Minibinder design against an Enterobacterales DUF4347 domain protein

Target, a DUF4347 domain-containing protein: MILIVCTDDPELEHVASASMAQYQSVFKSSYKIFHSELRLLEQNENLFIISHGAFQGDNDRPVIGDKAQAFYVNGDTLYLNVKSIFPPGYTGNVYIDACESADSTEVLLSFAQTFYLELHADSPASKVFGLTGVSSGLIPLPDNTAWVNVSLENQ

Starting binder, 91 residues: NERRRGVSKRDVKLFLRFLRAFVKSIGDEELQEIFEEFMEEYGDEATAENVYELILEMADENFDAILTFYKNHPYIFEQVGITLEEIEARR

A model of the two together, with the target as the first chain:
């Protein structure tokens, strides 16, 4: 499943559409977070979150959202506001395709890490991946070496 | 009301941020107008009780939209003390 986390973004809708057209069996379906009732994920289905990222966009906490930051959300808050799409015993992985979604410091968790900590409480078998630095182009496939596994830091 | 007593400004601001994005994304001009009038009146001084009254007004205008917003994002409603029962009463 692709989940677009923006108010209205034609660029990200194109990225989702192009990724779906090229790799239908990987992505399966695409949703805009605000547009309709979201379907439940299958138990082992991967979730691909696409958005625009800013590492220190909310009082030095990392966020994703609109390019102009009209809408933005922290990783923990995002999970809590979409967790109803995760079935009991969920084992799929979450890939967060947003700039700096895996960026962290000694004192600041990444967006992906804050999402992972909330998800892990409900779904301990699931892994979360983010990107360091700039994100661009189509959604990277799960085997792409650009994916950073943030789940390993809290094992 | 007791449910909305002591709700933080942070939780109110988060709710309004989601609500603004929702009404813009679905393209409902009446809900957008209601939202902008609310923000012009209250802005950063909005309370959870003000937000409760806003949601009831919006539910009277487009109930199905507000029910969908609640179903997708129940956490922000919980944090500002708005219940499903209060929303359903406007059906």
């Amino acid at each position: 499943m692709i989940l677009i986390v923006c108010t209205d973004d034609p660029e990200l809708e194109h990225v989702a559409s192009a990724s779906m057209a090229q790799y239908q069996s990987v992505f399966k379906s695409s949703y805009k977070i605000f547009h309709s009732e979201l379907r439940l994920l299958e138990q082992n289905e991967n979730l691909f979150i696409i958005s625009h990222g800013a590492f220190q966009g909310d009082n030095d906490r990392p966020v994703i959202g609109d390019k102009a930051q009209a809408f933005y959300v922290n990783g923990d808050t995002l999970y809590l506001n979409v967790k109803s799409i995760f079935p009991p015993g969920y084992t799929g992985n979450v890939y967060i395709d947003a700039c700096e979604s895996a960026d962290s410091t000694e004192v600041l968790l990444s967006f992906a890490q804050t999402f992972y900590l909330e998800l892990h409480a409900d779904s301990p078998a699931s892994k979360v991946f983010g990107l360091t630095g700039v994100s661009s182009g189509l959604i990277p496939l799960p085997d792409n070496t650009a994916w950073v596994n943030v789940s390993l830091e809290n094992q | 009301n007791e449910r909305r007593r002591g709700v933080s400004k942070r939780d109110v601001k988060l709710f309004l941020r989601f609500l603004r994005a929702f009404v813009k994304s679905i393209g409902d001009e009446e809900l957008q107008e209601i939202f902008e009038e609310f923000m012009e009146e209250y802005g950063d001084e909005a309370t959870a009780e003000n937000v409760y009254e806003l949601i009831l007004e919006m539910a009277d205008e487009n109930f199905d939209a507000i029910l969908t917003f609640y179903k997708n994002h129940p956490y922000i409603f919980e944090q500002v003390g708005i219940t499903l029962e209060e929303i359903e009463a406007r059906r």

The target site combines a strand (F71, Y72, V73), a helix (T77, L80, N81) and loops carrying T7 and I33 through L38. The binder covers it with helix 1 and the stretch joining helices 4 and 5. Every structure and effect here is computed, and none comes from a binding measurement.

1. P74R is predicted to improve binding. In binder helix 5, P74 only grazes target N81, and arginine finds no lasting partner. Hydrogen bonds from binder H73 to the N81 backbone, and from the binder I76 backbone to N81, are lost, so the contacts do not explain the gain. This variant becomes the baseline.

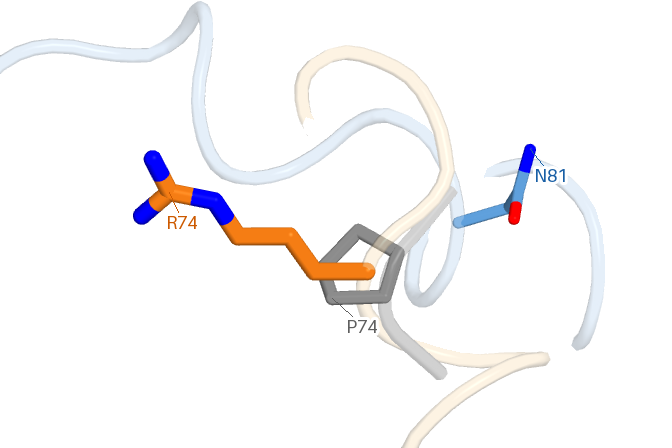
P74R near target N81, with the old side chain gray, the new one orange and target residues blue. The close-ups each come from a single predicted structure, whose polar contacts are dashed; the text counts only contacts that most of the models share.

2. R10F/K24R leaves predicted binding about the same. In binder helix 1, phenylalanine removes a positive charge near target R61 but makes no stable contact. K24 packs against target T7, whereas arginine only brushes T7 and A70. Neither mutation is kept.

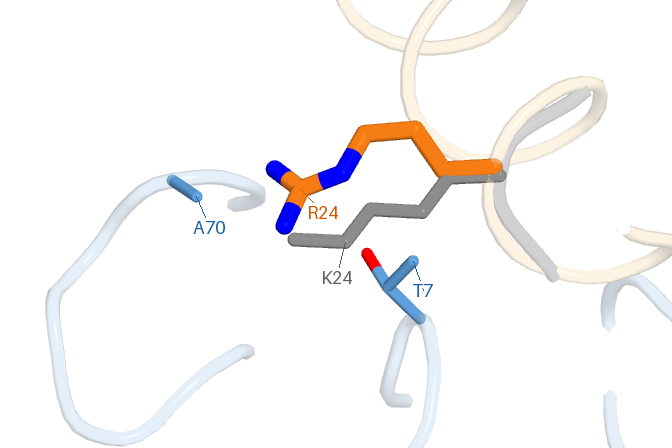
K24R with target T7 and A70.

3. F22Q/I76V has little effect on the modelled interaction. Glutamine in binder helix 1 still rests against target F34, as the phenylalanine does, and adds a hydrogen bond to its backbone. Valine, like isoleucine, hardly reaches target N81. An aromatic ring seems dispensable at position 22, and the baseline stands.

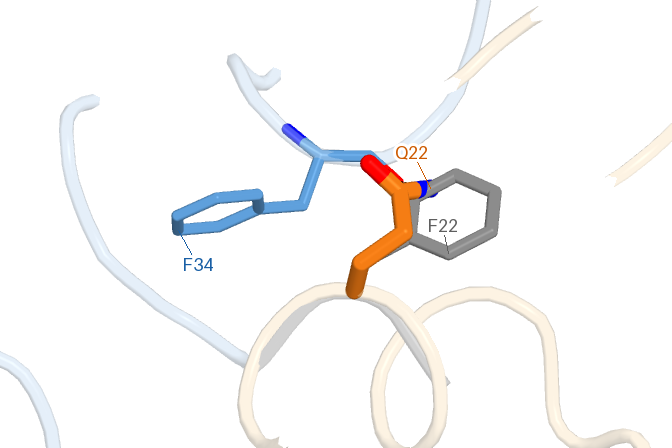
F22Q with target F34.

4. A21G is predicted to diminish binding. The alanine methyl group in binder helix 1 nestles against target T7, F34 and F71, which glycine scarcely reaches. Binder R17 also loses its hydrogen bond to the target Y72 backbone. Glycine probably leaves a hydrophobic gap and may loosen the helix, so alanine stays.

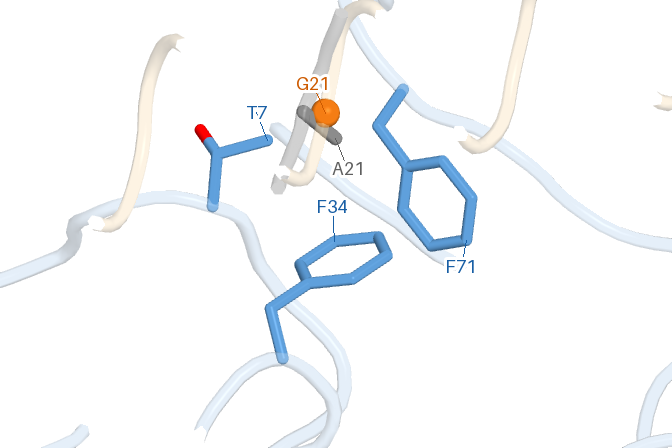
A21G with target T7, F34 and F71.

5. With R10E, predicted binding is essentially unchanged. Reversing the charge removes the like-charge pairing with target R61, but glutamate forms no persistent salt bridge. As with phenylalanine, relieving that repulsion appears to matter little, and R10 remains.

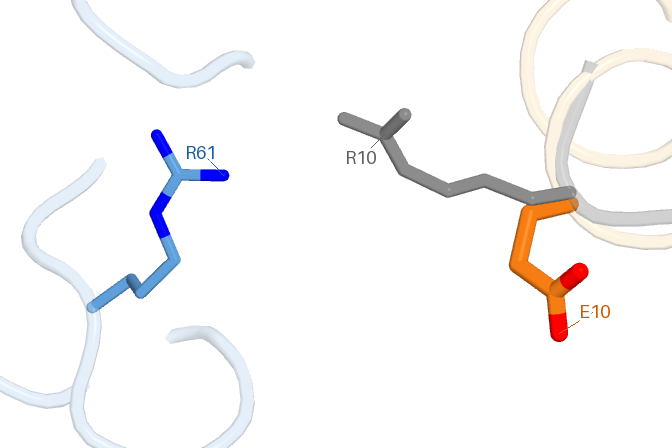
R10E with target R61.

6. F18Y/A21M is predicted to bind far worse, and no reliable bound arrangement emerges. In the baseline, binder F18 lies against target F34, F71, V73 and N81, with A21 one helical turn away. An added hydroxyl and a much longer side chain may overcrowd this largely hydrophobic patch, though their effects cannot be separated. Both are dropped.

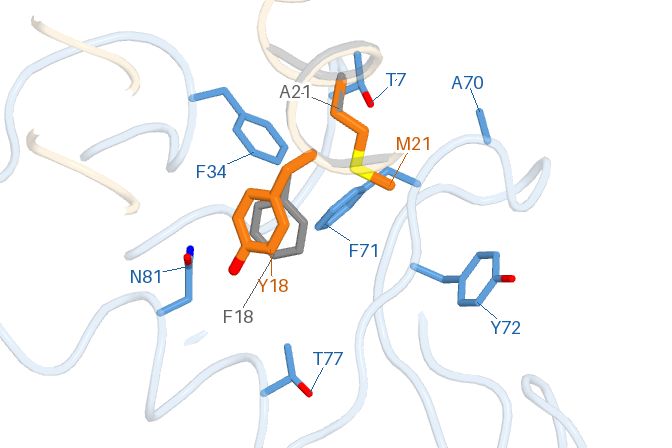
F18Y/A21M laid onto the earlier design's pose, with target T7, F34, F71 and N81 among the residues drawn.

7. H73F/I76V is predicted to boost binding. In the binder loop, phenylalanine gives up histidine's hydrogen bonds to the target I33 backbone and N81, but still packs against I33, F34 and N81. The V76 backbone now hydrogen-bonds to target N81. Binder S25 and K71 gain contact with target H35 and E37, respectively, while binder R17 and F18 lose some packing. A nonpolar ring plausibly suits the I33 and F34 surface, but neither mutation is tested alone. Both enter the baseline.

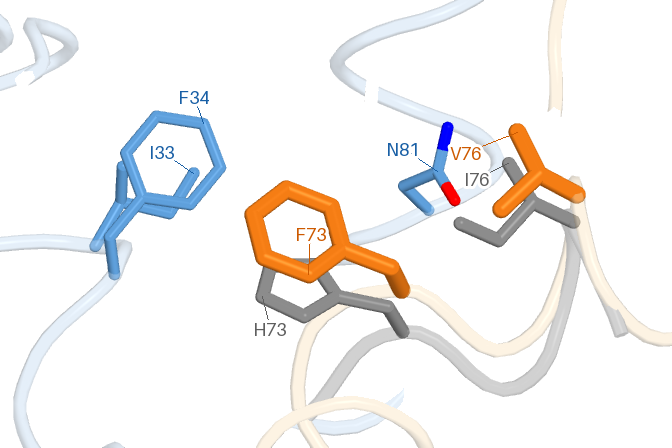
H73F/I76V with target I33, F34 and N81.

8. R17I makes the modelled interaction weaker. From binder helix 1, arginine lies along target Y72 and hydrogen-bonds to it, while isoleucine only skims F71 and Y72. The shorter, branched side chain probably cannot cover the tyrosine as well. R17 is retained.

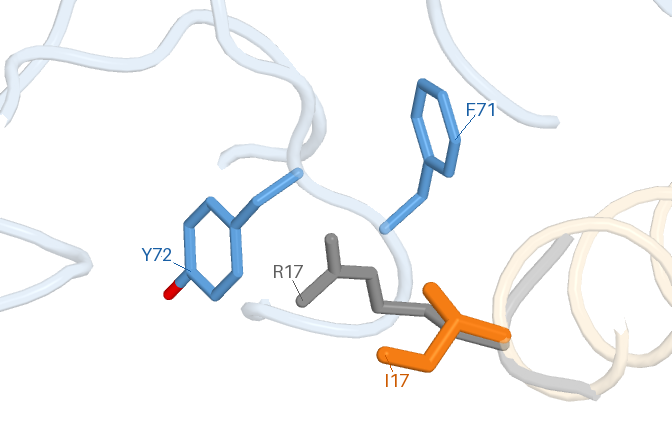
R17I with target F71 and Y72.

9. F18P is predicted to bind about as well as the baseline. Proline keeps contact with target F71 but loses V73, and binder F73 now reaches F71 too. Binder T68, K71 and N72 lose some contacts with the target loop. The tolerance is surprising, since proline usually disrupts helices, and F73 may partly compensate. The mutation is not adopted.

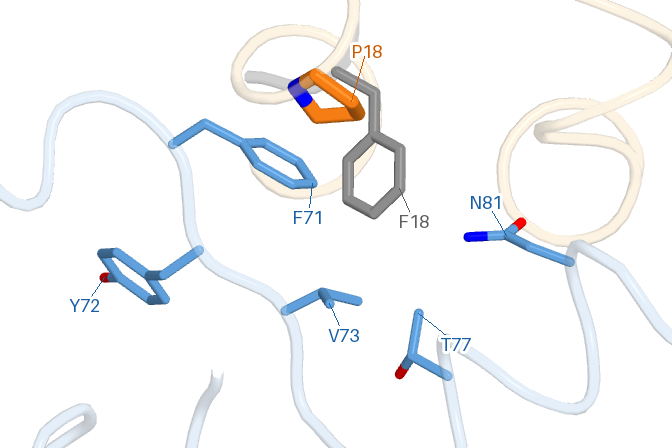
F18P with target F71, Y72, V73, T77 and N81.

10. For F18W/F73Q, predicted binding is much weaker. Tryptophan extends beyond target F71 and V73 to I33, F34 and N81, while glutamine loses I33. Hydrogen bonds from binder N72 to the target L38 backbone, and from the binder Y75 backbone to target N81, disappear. The larger ring may crowd its neighbours, or glutamine may cover the hydrophobic surface poorly. The baseline holds.

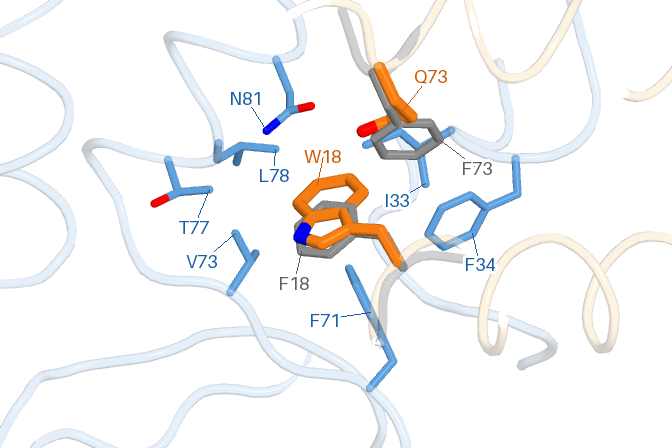
F18W/F73Q with target residues including I33, F34, F71, V73 and N81.

11. A21Y/N72L is predicted to impair binding severely, with no dependable placement on the target. Binder A21 occupies a snug spot against target F34 and F71, where tyrosine is unlikely to fit. N72, in binder helix 4, hydrogen-bonds to the target backbone at I33, S36 and L38, which a leucine side chain cannot do. Either could be responsible, and neither is kept.

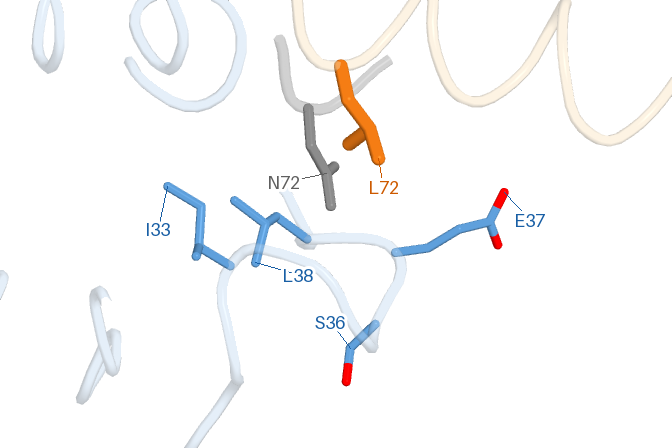
N72L with target I33, S36, E37 and L38.

12. R17Q/N72M is predicted to bind worse. Glutamine only brushes target A70, F71 and Y72. Methionine packs against target F34, S36 and E37 but lacks asparagine's hydrogen bonds, and the salt bridge from binder K71 to target E37 is lost. Nonpolar contact seems a poor substitute for bonding to this loop's backbone, although R17Q may account for the decline. Both are set aside.

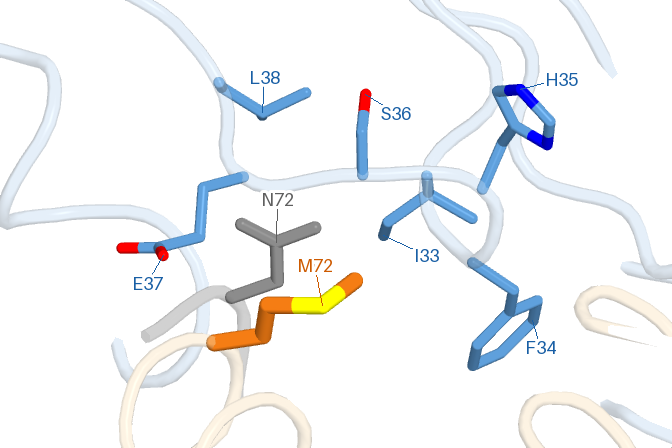
N72M with the target loop from I33 to L38.

13. With R17Q/F18W, the modelled interaction gets much weaker. Here glutamine does pack against target Y72 and hydrogen-bonds to its backbone. Tryptophan adds contact with target F34 and N81, but binder T68 and K71 lose their packing against target S36 and E37. Both variants containing W18 fare badly, suggesting excess bulk, though each carries another mutation. The baseline is unchanged.

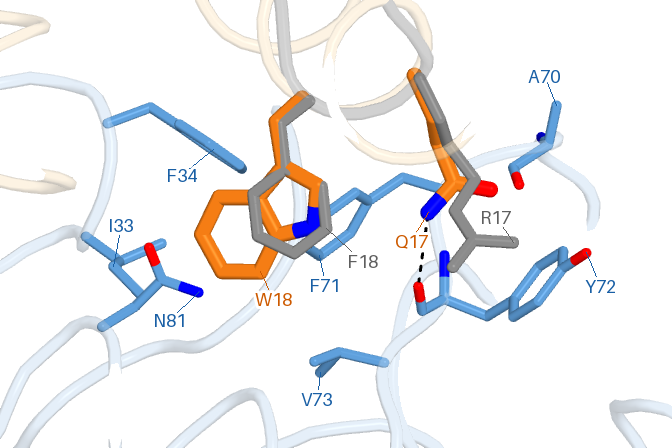
R17Q/F18W with target residues including F34, F71, Y72, V73 and N81.

14. Predicted binding is weaker for R17Y/V76H. Tyrosine packs against target F71 and Y72 and hydrogen-bonds to the Y72 backbone, while histidine hydrogen-bonds to target N81. Elsewhere, binder N72 loses its bond to the target L38 backbone and binder Y75 leaves target T77. The new contacts may come at the expense of the overall fit. Neither mutation carries forward.

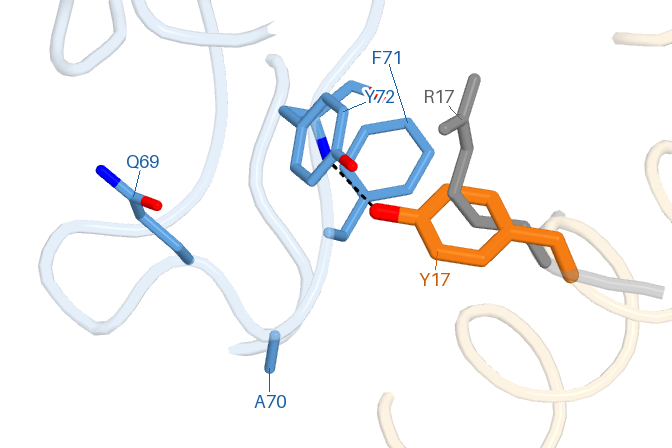
R17Y with target Q69, A70, F71 and Y72.

15. V76Y is predicted to impair binding. Tyrosine preserves the backbone hydrogen bond to target N81 and adds packing against T77 and N81. However, binder F18 loses target V73, and binder A21 loses target F71. A large ring here may shift helix 1 off the target strand, so valine stays.

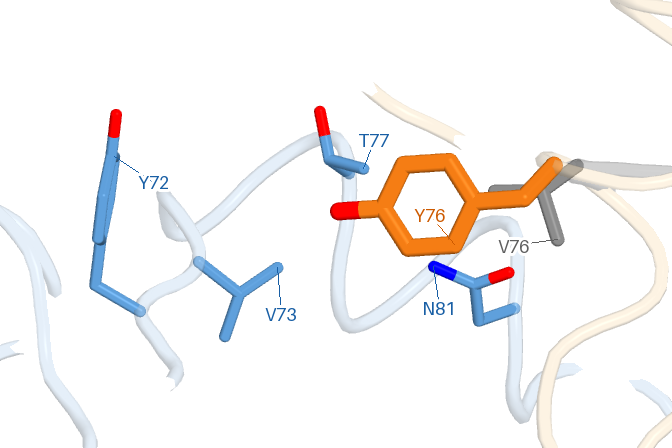
V76Y with target Y72, V73, T77 and N81.

16. L14Q/L84E is predicted to bind better. Position 14 in binder helix 1 only grazes target T77 with either residue, and position 84 in binder helix 6 has no lasting target contact. Binder R17 even loses its hydrogen bond to target Y72, so the contacts do not explain the gain. Polar side chains may simply suit these positions better. Both join the baseline.

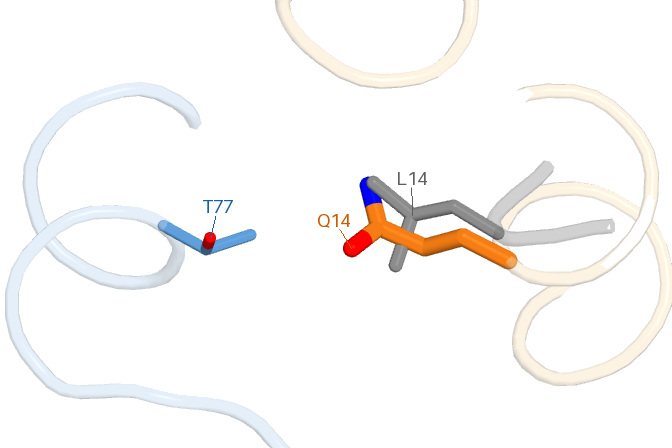
L14Q with target T77.

The best design overall carries L14Q/H73F/P74R/I76V/L84E. It is predicted to bind far better than the start, and its interface is modelled with confidence.

Final binder: NERRRGVSKRDVKQFLRFLRAFVKSIGDEELQEIFEEFMEEYGDEATAENVYELILEMADENFDAILTFYKNFRYVFEQVGITEEEIEARR

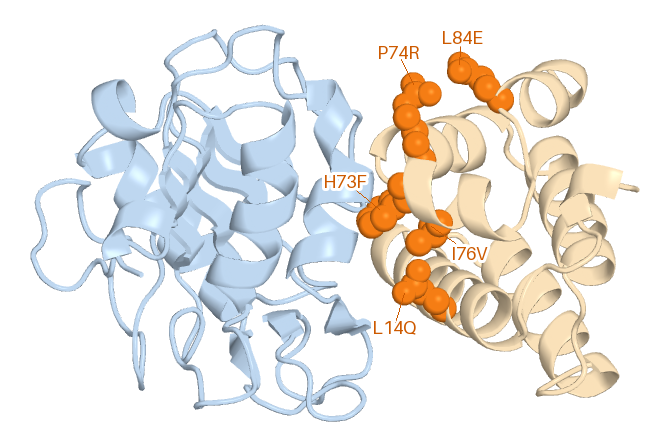
The final complex, with the target pale blue, the binder pale orange and side chains that differ from the start shown as orange spheres.

The predictions favor a close fit around target F34 and F71. In binder helix 1, that means alanine at 21 and arginine at 17, lying along target Y72. Binder F18 covers target F71 and V73, although proline is tolerated there. Binder F22 and S25 meet target F34 and H35, respectively, and position 22 appears to accept glutamine.

Around helices 4 and 5, the predictions favor asparagine at binder 72 to hydrogen-bond with the target loop backbone, phenylalanine at 73 against target I33 and F34, and a compact valine at 76 beside target N81. Binder K71 pairs with target E37 and binder Y75 covers target T77, L80 and N81, though neither is varied. Polar residues at binder 14, 74 and 84 accompany predicted gains without adding contacts, while the charge at 10 seems unimportant.

The clearest mutations to avoid are A21G, R17I and V76Y, each predicted to weaken binding on its own. Larger side chains at binder 18 or 21, nonpolar ones at 72 and glutamine at 73 also look unfavorable, but that evidence comes only from paired mutations.